Side-chain substitutions in a nanobody against ribonuclease P protein component 2

The target is ribonuclease P protein component 2, a subunit of the enzyme that trims the 5′ ends of precursor tRNAs.

Target sequence: MRQVSSMEDKPKTLPASLRAKRRYIIFEVVSEKPIDYIELVGAIWRSFLDFLGELKTSELNFWLIKNLYDPKTQRGIIRCSPDQVEYVRAALSLIDQIGETRALIKVNSVTGTIKSAKKKYLGFTDLTDFEK

The binder is a nanobody with this starting sequence: EVQLVESGGGLVKPGGSLRLSCAASGFTISSYQMFWFRQAPGKEREFVSAIDDEGDTEYADSVKGRFTISRDNAKNSLYLQMNSLRAEDTAVYYCVTVHVSGRDVRIYWGQGTLVTVSS

Backbone model:
């Protein structure tokens, strides 16, 4: 039984070191031509190197979730560690070209669960696919 | 230099199994996101499966429950166990990574290994 020592005396949650520590960044690529998933992954890593340098980039734990990237709308979800969100947002904001295609990446929102991330983009995918 | 070499493809009957291997050299496989893609004749390359540096996996809906991605860090190798194979799984299968070294980011594709599922 866990208690929070506060005005409401809420039950304590699991220690932060035991909880899954993920953040989900919902984004859209705005570009002249469609951007392929694997090329987008490469471009994001290249932006990390240019922005953060080799050492900090080697510490990033980032995943562009393939099944949630819709190449028609170019909306997707990046999973990363909570302490890396601002690094990822900054690197995304610096992208202005992917390959030969001018592009920019708009971050819509950041959530703490994949379920919340999926809800932020209506029409993104069938909700039953996410929950299976 | 970074190299990815696939093997294990072949002819198999529907319902059969194959295990694909990808031997990696020039980098430590456990530090990178690794992918399997496939390309059937006349079609675009299609995502099959991925494993990240923490060991989390992702599968295309069409293969989920039938295929299993894994790696052996001691052998620096990536694997794809393919069970309950179907004719629509016929394709050249590629091992892929986005490799980051120094100031260089490159997408590496292996040569591919052909899987044919036919009666």
């Amino acid at each position: 039984m866990r208690q929070v020592s506060s005005m409401e005396d809420k039950p304590k949650t699991l220690p932060a070191s035991l909880r899954a520590k993920r953040r989900y960044i919902i984004f859209e690529v705005v570009s002249e031509k469609p951007i392929d998933y694997i090329e987008l992954v490469g471009a994001i890593w290249r932006s990390f190197l240019d922005f953060l340098g080799e050492l900090k980039t080697s510490e990033l734990n980032f995943w562009l979730i393939k099944n949630l990237y819709d190449p028609k709308t170019q909306r997707g979800i990046i999973r990363c560690s909570p302490d890396q969100v601002e690094y990822v947002r900054a690197a995304l904001s610096l992208i202005d070209q992917i390959g030969e295609t001018r592009a920019l990446i708009k971050v819509n929102s950041v959530t703490g669960t994949i379920k919340s991330a999926k809800k932020k983009y209506l029409g993104f995918t069938d909700l039953t696919d996410f929950e299976k | 230099e970074v190299q990815l070499v696939e093997s294990g493809g072949g002819l198999v009957k529907p319902g059969g199994s194959l295990r694909l291997s990808c031997a990696a050299s020039g980098f430590t496989i456990s530090s990178y996101q690794m992918f399997w893609f496939r390309q059937a004749p006349g079609k675009e390359r299609e995502f099959v499966s991925a494993i990240d540096d923490e060991g989390d996996t992702e599968y295309a809906d069409s293969v989920k429950g039938r295929f299993t991605i894994s790696r052996d860090n001691a052998k620096n190798s990536l694997y794809l166990q393919m069970n309950s194979l179907r004719a629509e799984d016929t394709a050249v299968y590629y091992c892929v990574t986005v490799h980051v070294s120094g100031r260089d980011v490159r997408i590496y594709w292996g040569q591919g290994t052909l899987v044919t599922v036919s009666s």

The site on the target spans a helical face, bearing Tyr37, Ile38, Val41, Trp45, Arg46, Leu49 and Glu54, and a loop from Asn61 to Asn67, with Arg79 on a nearby strand. Both chains are numbered sequentially, without an antibody numbering scheme.

All structures and outcomes here are computed rather than measured, so read every effect on binding as a prediction. Each variant is made from and compared with the working design, meaning the best one so far.

Variant 1. Gly102Arg replaces a CDR3 glycine that only grazes target Leu49 and Glu54. The variant ranks far better than the start and becomes the working design. Arg102 lies against target Glu54 and forms a salt bridge with it. The gain probably comes from a long, positive side chain reaching a carboxylate that glycine cannot engage.

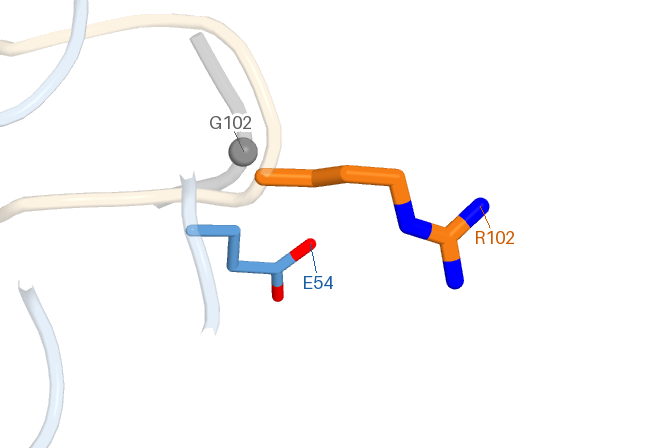
Gly102Arg is shown beside target Glu54, with the old residue in gray, the new side chain in orange and the target in blue. The close-ups each come from a single predicted structure, whose polar contacts are dashed; the text follows the consensus of the predictions, so the two can differ.

Variant 2. Val105Leu lengthens a CDR3 side chain that rests against target Trp45, Arg46 and Leu49. It scores far below the working design, and valine stays. The model cannot place this binder with confidence. Both residues are hydrophobic, so the likely problem is shape: leucine branches farther from the backbone and may crowd the helix.

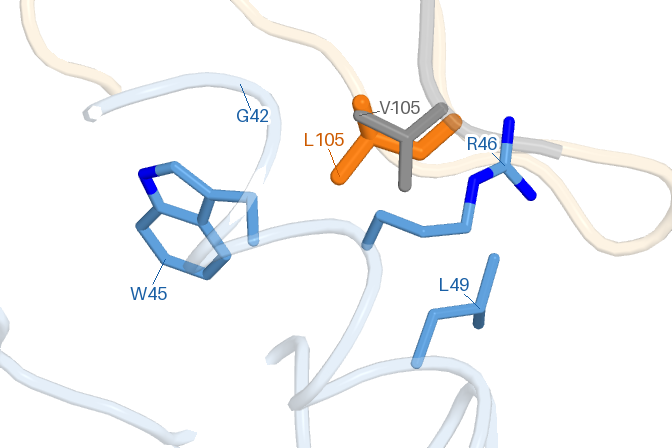
Val105Leu is shown with target Gly42, Trp45, Arg46 and Leu49.

Variant 3. Phe35Met exchanges a CDR1 ring, seated against target Tyr37 and Ile38, for a flexible chain. By the model, this variant is far less likely to bind, and it is set aside. No reliable pose emerges, but methionine plausibly lacks the flat, rigid surface that phenylalanine offers this patch.

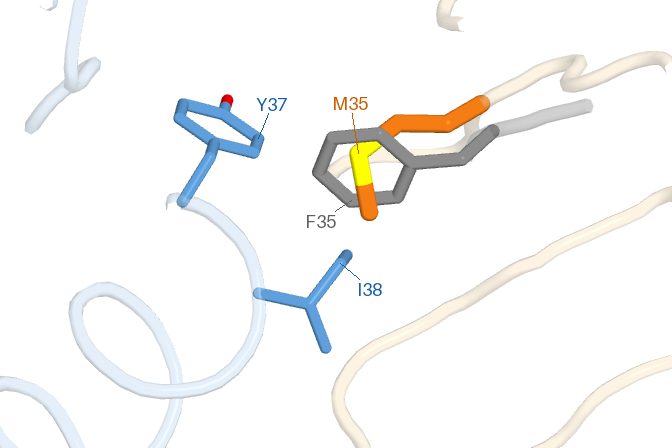
Phe35Met is shown with target Tyr37 and Ile38.

Variant 4. Ala50Tyr in CDR2 comes with Val100Ile in CDR3. The alanine touches target Trp63, and the valine meets target Trp45 and Leu49. The pair underperforms badly in silico, so neither is kept. The binding geometry is uncertain. Both substitutions add bulk where the chains already meet, and either could cause crowding.

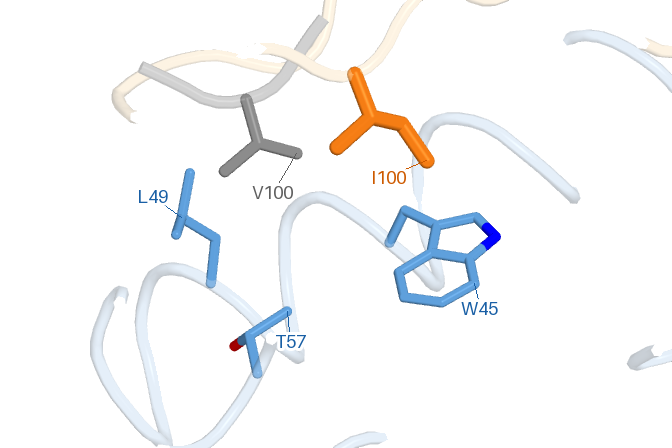
Val100Ile is shown with target Trp45, Leu49 and Thr57.

Variant 5. Gln33Val alters a CDR1 residue lying against target Trp63. The result ranks far worse, leaving the working design unchanged. Without a dependable pose the reason is tentative, but a short, branched valine may fail to reach the tryptophan, and it gives up the amide's capacity for hydrogen bonding.

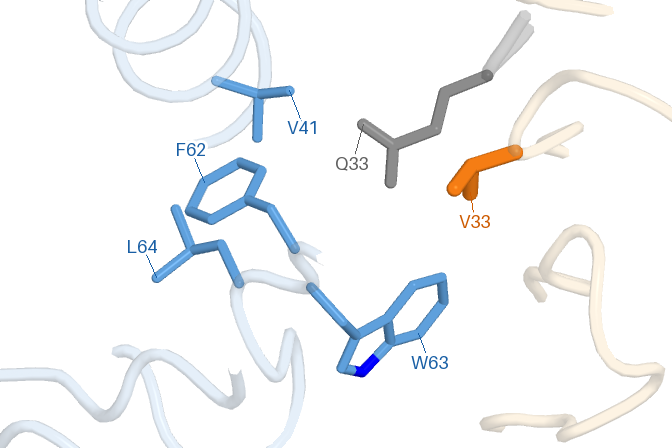
Gln33Val is shown with target Val41, Phe62, Trp63 and Leu64.

Variant 6. Phe35His puts a smaller, more polar ring where phenylalanine contacts target Tyr37 and Ile38. It ranks about level with the working design, which keeps phenylalanine. His35 retains the contact with Ile38 but not Tyr37, while binder Val98 gains one with target Gly42. Set beside the methionine result, this suggests that a flat ring matters more here than hydrophobicity alone.

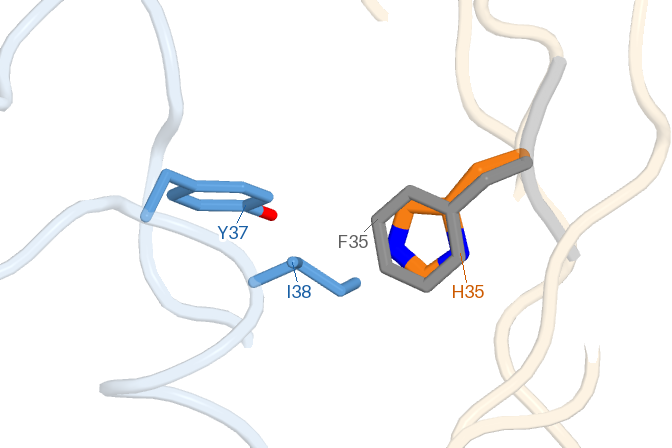
Phe35His is shown with target Tyr37 and Ile38.

Variant 7. Glu58Asp shortens a CDR2 side chain by one carbon. The glutamate lies along target Trp63, Ile65 and Lys66, hydrogen bonding to Trp63 and to the backbone of Lys66 and Asn67. The variant scores below the working design and is dropped. Asp58 still touches Trp63 but makes none of those hydrogen bonds. Since the charge is the same, reach appears to be what counts.

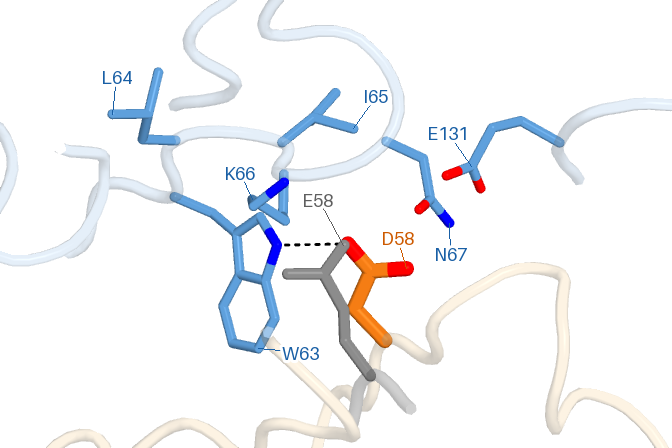
Glu58Asp is shown with target Trp63, Leu64, Ile65, Lys66 and Asn67.

Variant 8. Val98Tyr and Arg102Met both fall in CDR3. The valine nestles against target Ile38, Val41 and Trp45, and the arginine pairs with target Glu54. Together they rank far worse and are discarded. The model finds no convincing arrangement for the complex. Tyrosine may be too large, and methionine cannot form the salt bridge, but the two effects cannot be separated.

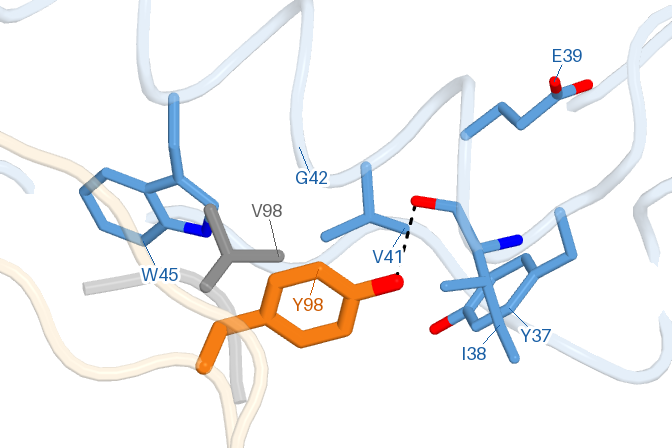
Val98Tyr is shown with target Tyr37, Ile38, Glu39, Val41, Gly42 and Trp45.

Variant 9. Asp53Thr in CDR2 is paired with Ser101Gly in CDR3. The aspartate forms a salt bridge with target Arg2, while the serine just brushes target Leu49. This variant outperforms the working design in silico by a wide margin and replaces it. Thr53 makes only slight contact with target Asn61, as Gly101 does with Leu49. The Arg2 salt bridge is gone, as is one between binder Asp104 and target Arg46, so the contacts do not explain the gain. Glycine might ease the turn of CDR3, but neither substitution can be credited alone.

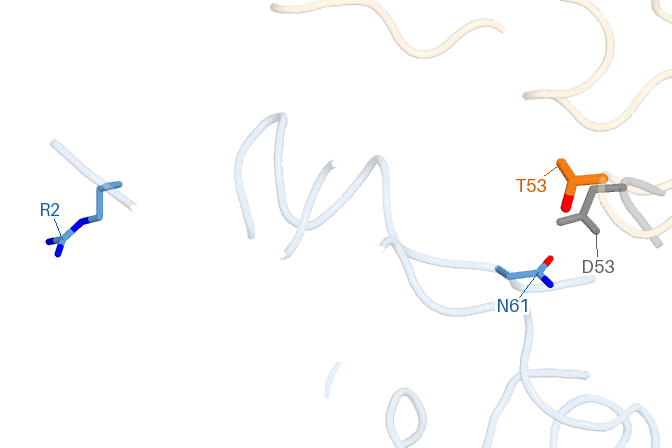
Asp53Thr is shown with target Arg2 and Asn61.

Variant 10. Gln33Asn and Asp52Leu change residues that both touch target Trp63. The glutamine also hydrogen bonds to the backbone of target Phe62, and the CDR2 aspartate forms a salt bridge with target Arg79. The model rates this variant far less likely to bind, and it is not carried forward. Its pose is unresolved. Asparagine may fall short of the backbone, or leucine may sit poorly beside the charged arginine.

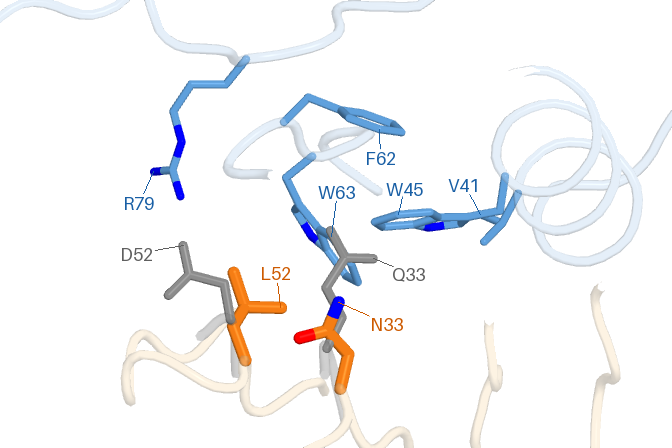
Asp52Leu and Gln33Asn are shown with target Val41, Trp45, Phe62, Trp63 and Arg79.

Variant 11. Phe35Trp enlarges the ring next to target Tyr37 and Ile38. Val105Asp puts a charge where valine contacts target Trp45, Arg46 and Leu49, with a backbone hydrogen bond to Arg46. The combination scores far below the working design and is rejected. Trp35 keeps the old contacts, hydrogen bonds to Tyr37 and reaches target Val41, but Asp105 only skims Arg46 and Leu49. Binder Val98 also loses target Ile38, and binder Arg102 loses target Glu54. A carboxylate on a largely nonpolar patch may be dislodging CDR3, though the larger ring could contribute.

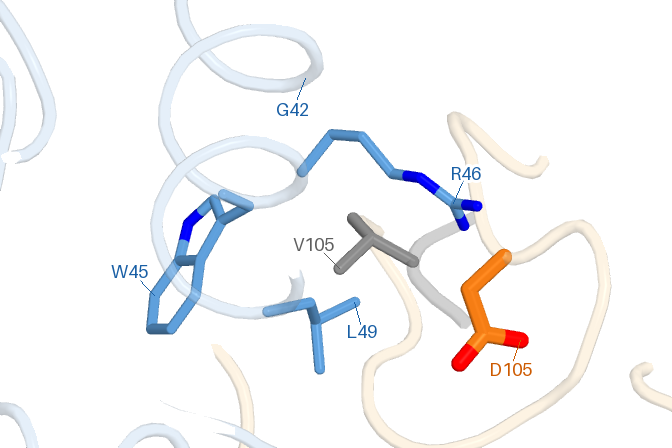
Val105Asp is shown with target Gly42, Trp45, Arg46 and Leu49.

Variant 12. Glu58Arg and Gly101Arg add arginines to CDR2 and CDR3. The glutamate hydrogen bonds to target Trp63, Lys66 and Asn67, whereas the glycine scarcely meets target Leu49. The variant ranks far worse, and both old residues stay. No trustworthy pose is available. Arginine cannot accept hydrogen bonds as glutamate does, which may be explanation enough, although replacing the glycine could also strain CDR3.

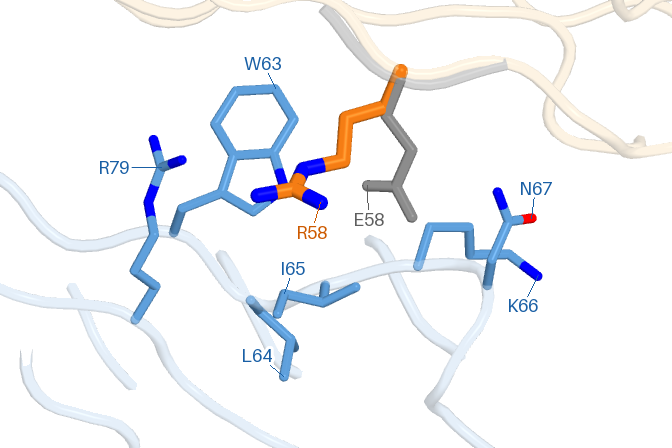
Glu58Arg is overlaid on the working design's pose, with target Trp63 to Asn67 and Arg79.

Variant 13. Ala50Trp and Tyr59Leu both lie in CDR2, where the alanine touches target Trp63 and the tyrosine's backbone hydrogen bonds to target Asn67. In silico the pair underperforms heavily, and it is left behind. The model settles on no clear placement. Leucine could in principle keep a backbone bond, so crowding by tryptophan is the likelier cause, though it is not tested alone.

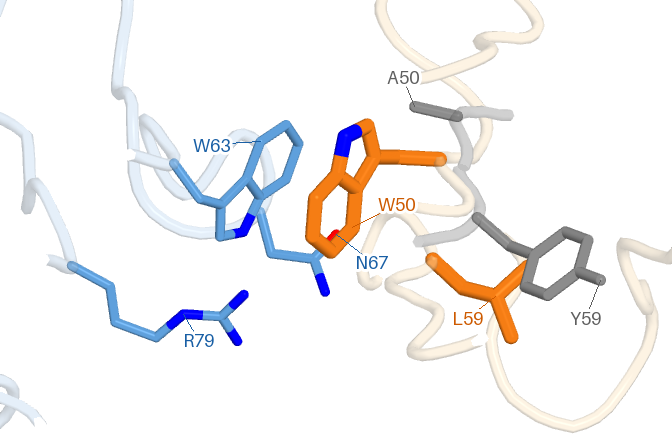
Ala50Trp and Tyr59Leu are shown with target Trp63, Asn67 and Arg79.

Variant 14. Ile51Val trims a CDR2 residue with no consistent target contact, and Arg103Ser trims a CDR3 residue that grazes target Leu49. The ranking is essentially unchanged, and neither is adopted. Val51 lightly brushes target Trp63, and Ser103 remains at the fringe of Leu49. Neither position seems to contribute much direct contact.

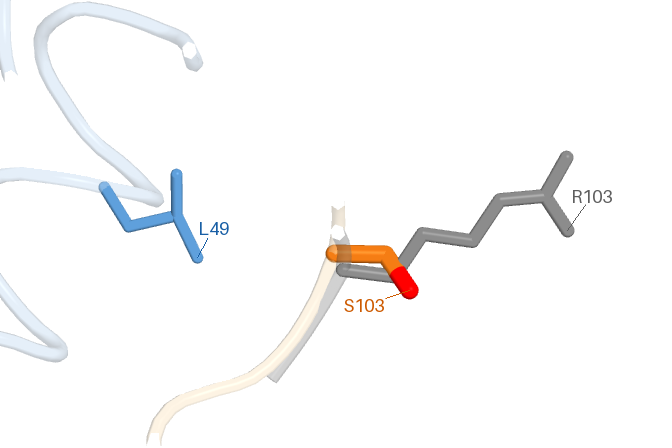
Arg103Ser is shown with target Leu49.

Variant 15. Asp104Trp places a large aromatic group at a CDR3 position in marginal contact with target Leu49. Binding becomes far less likely by the model, so aspartate remains. There is no reliable pose, and the sparse original contact does not explain the loss. Aspartate may help shape the loop, or tryptophan may obstruct its approach.

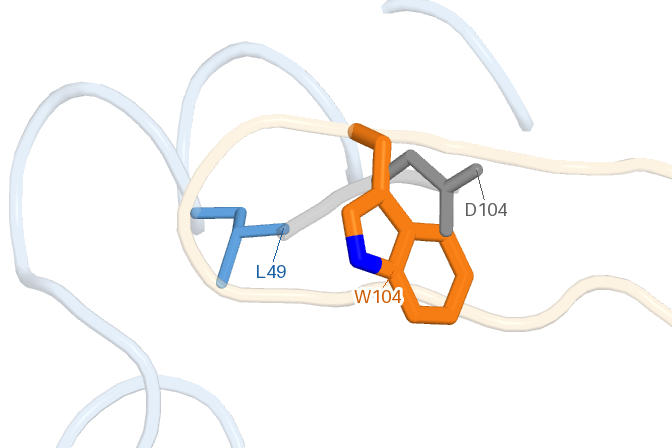
Asp104Trp is overlaid on the working design's pose, with target Leu49.

Variant 16. Asp52Gly removes a side chain that touches target Trp63 and pairs with target Arg79, while Arg103Tyr changes a residue at the edge of target Leu49. The variant scores above the working design and takes its place. Gly52 has little contact with Trp63, and Tyr103 little with Leu49. Position 52 loses its salt bridge, and binder Glu54 loses a hydrogen bond to target Asn61, so the contacts leave the improvement unexplained. Glycine may relax CDR2 or ease repulsion among its acidic residues, but the tyrosine could equally be responsible.

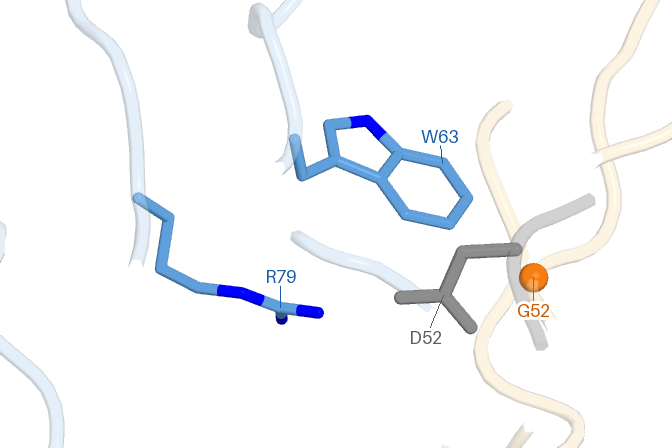
Asp52Gly is shown with target Trp63 and Arg79.

Variant 16 is the best design overall. It carries Asp52Gly, Asp53Thr, Ser101Gly, Gly102Arg and Arg103Tyr, ranks far better than the start, and has a confidently predicted interface.

Final sequence: EVQLVESGGGLVKPGGSLRLSCAASGFTISSYQMFWFRQAPGKEREFVSAIGTEGDTEYADSVKGRFTISRDNAKNSLYLQMNSLRAEDTAVYYCVTVHVGRYDVRIYWGQGTLVTVSS

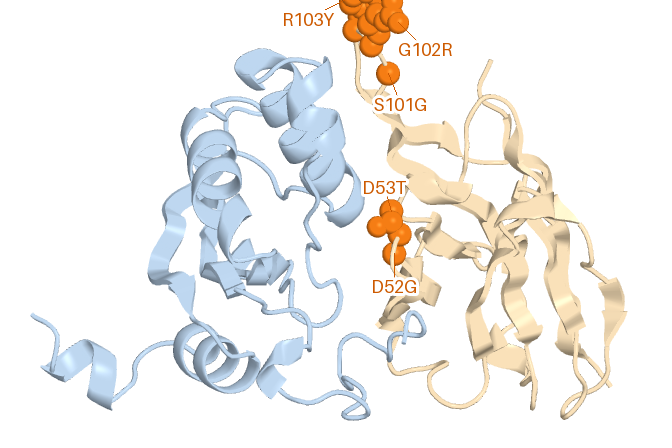
The whole final complex is shown with the target in pale blue, the binder in pale orange and the side chains that differ from the start as orange spheres.

Against the target's helical face, the predictions favor compact hydrophobic side chains. Binder Val98, Val100 and Val105 cover the stretch from target Ile38 to Leu49, with binder Phe37, Val96 and Ile107 also gathered around Ile38. Binder position 35 suits a flat ring, either phenylalanine or histidine. Arginine at binder position 102, opposite target Glu54, gives the clearest predicted gain from a single substitution.

Against the target's loop, they favor a glutamate at binder position 58, long enough to hydrogen bond to the backbone, and binder Gln33 and a small Ala50 beside target Trp63. In the final model, binder Thr53 hydrogen bonds to target Asn61 and binder Asp56 pairs with target Arg79. Glycines at binder positions 52 and 101 belong to the favored design, though each arrives with a partner substitution, and the salt bridges from positions 52 and 53 appear dispensable.

The predictions argue against giving the binder valine at 33, methionine at 35, aspartate at 58, tryptophan at 104 or leucine at 105. With less certainty, because the evidence comes from paired substitutions, they also disfavor large aromatics at 50 and 98, a positive charge at 58 and a negative charge at 105.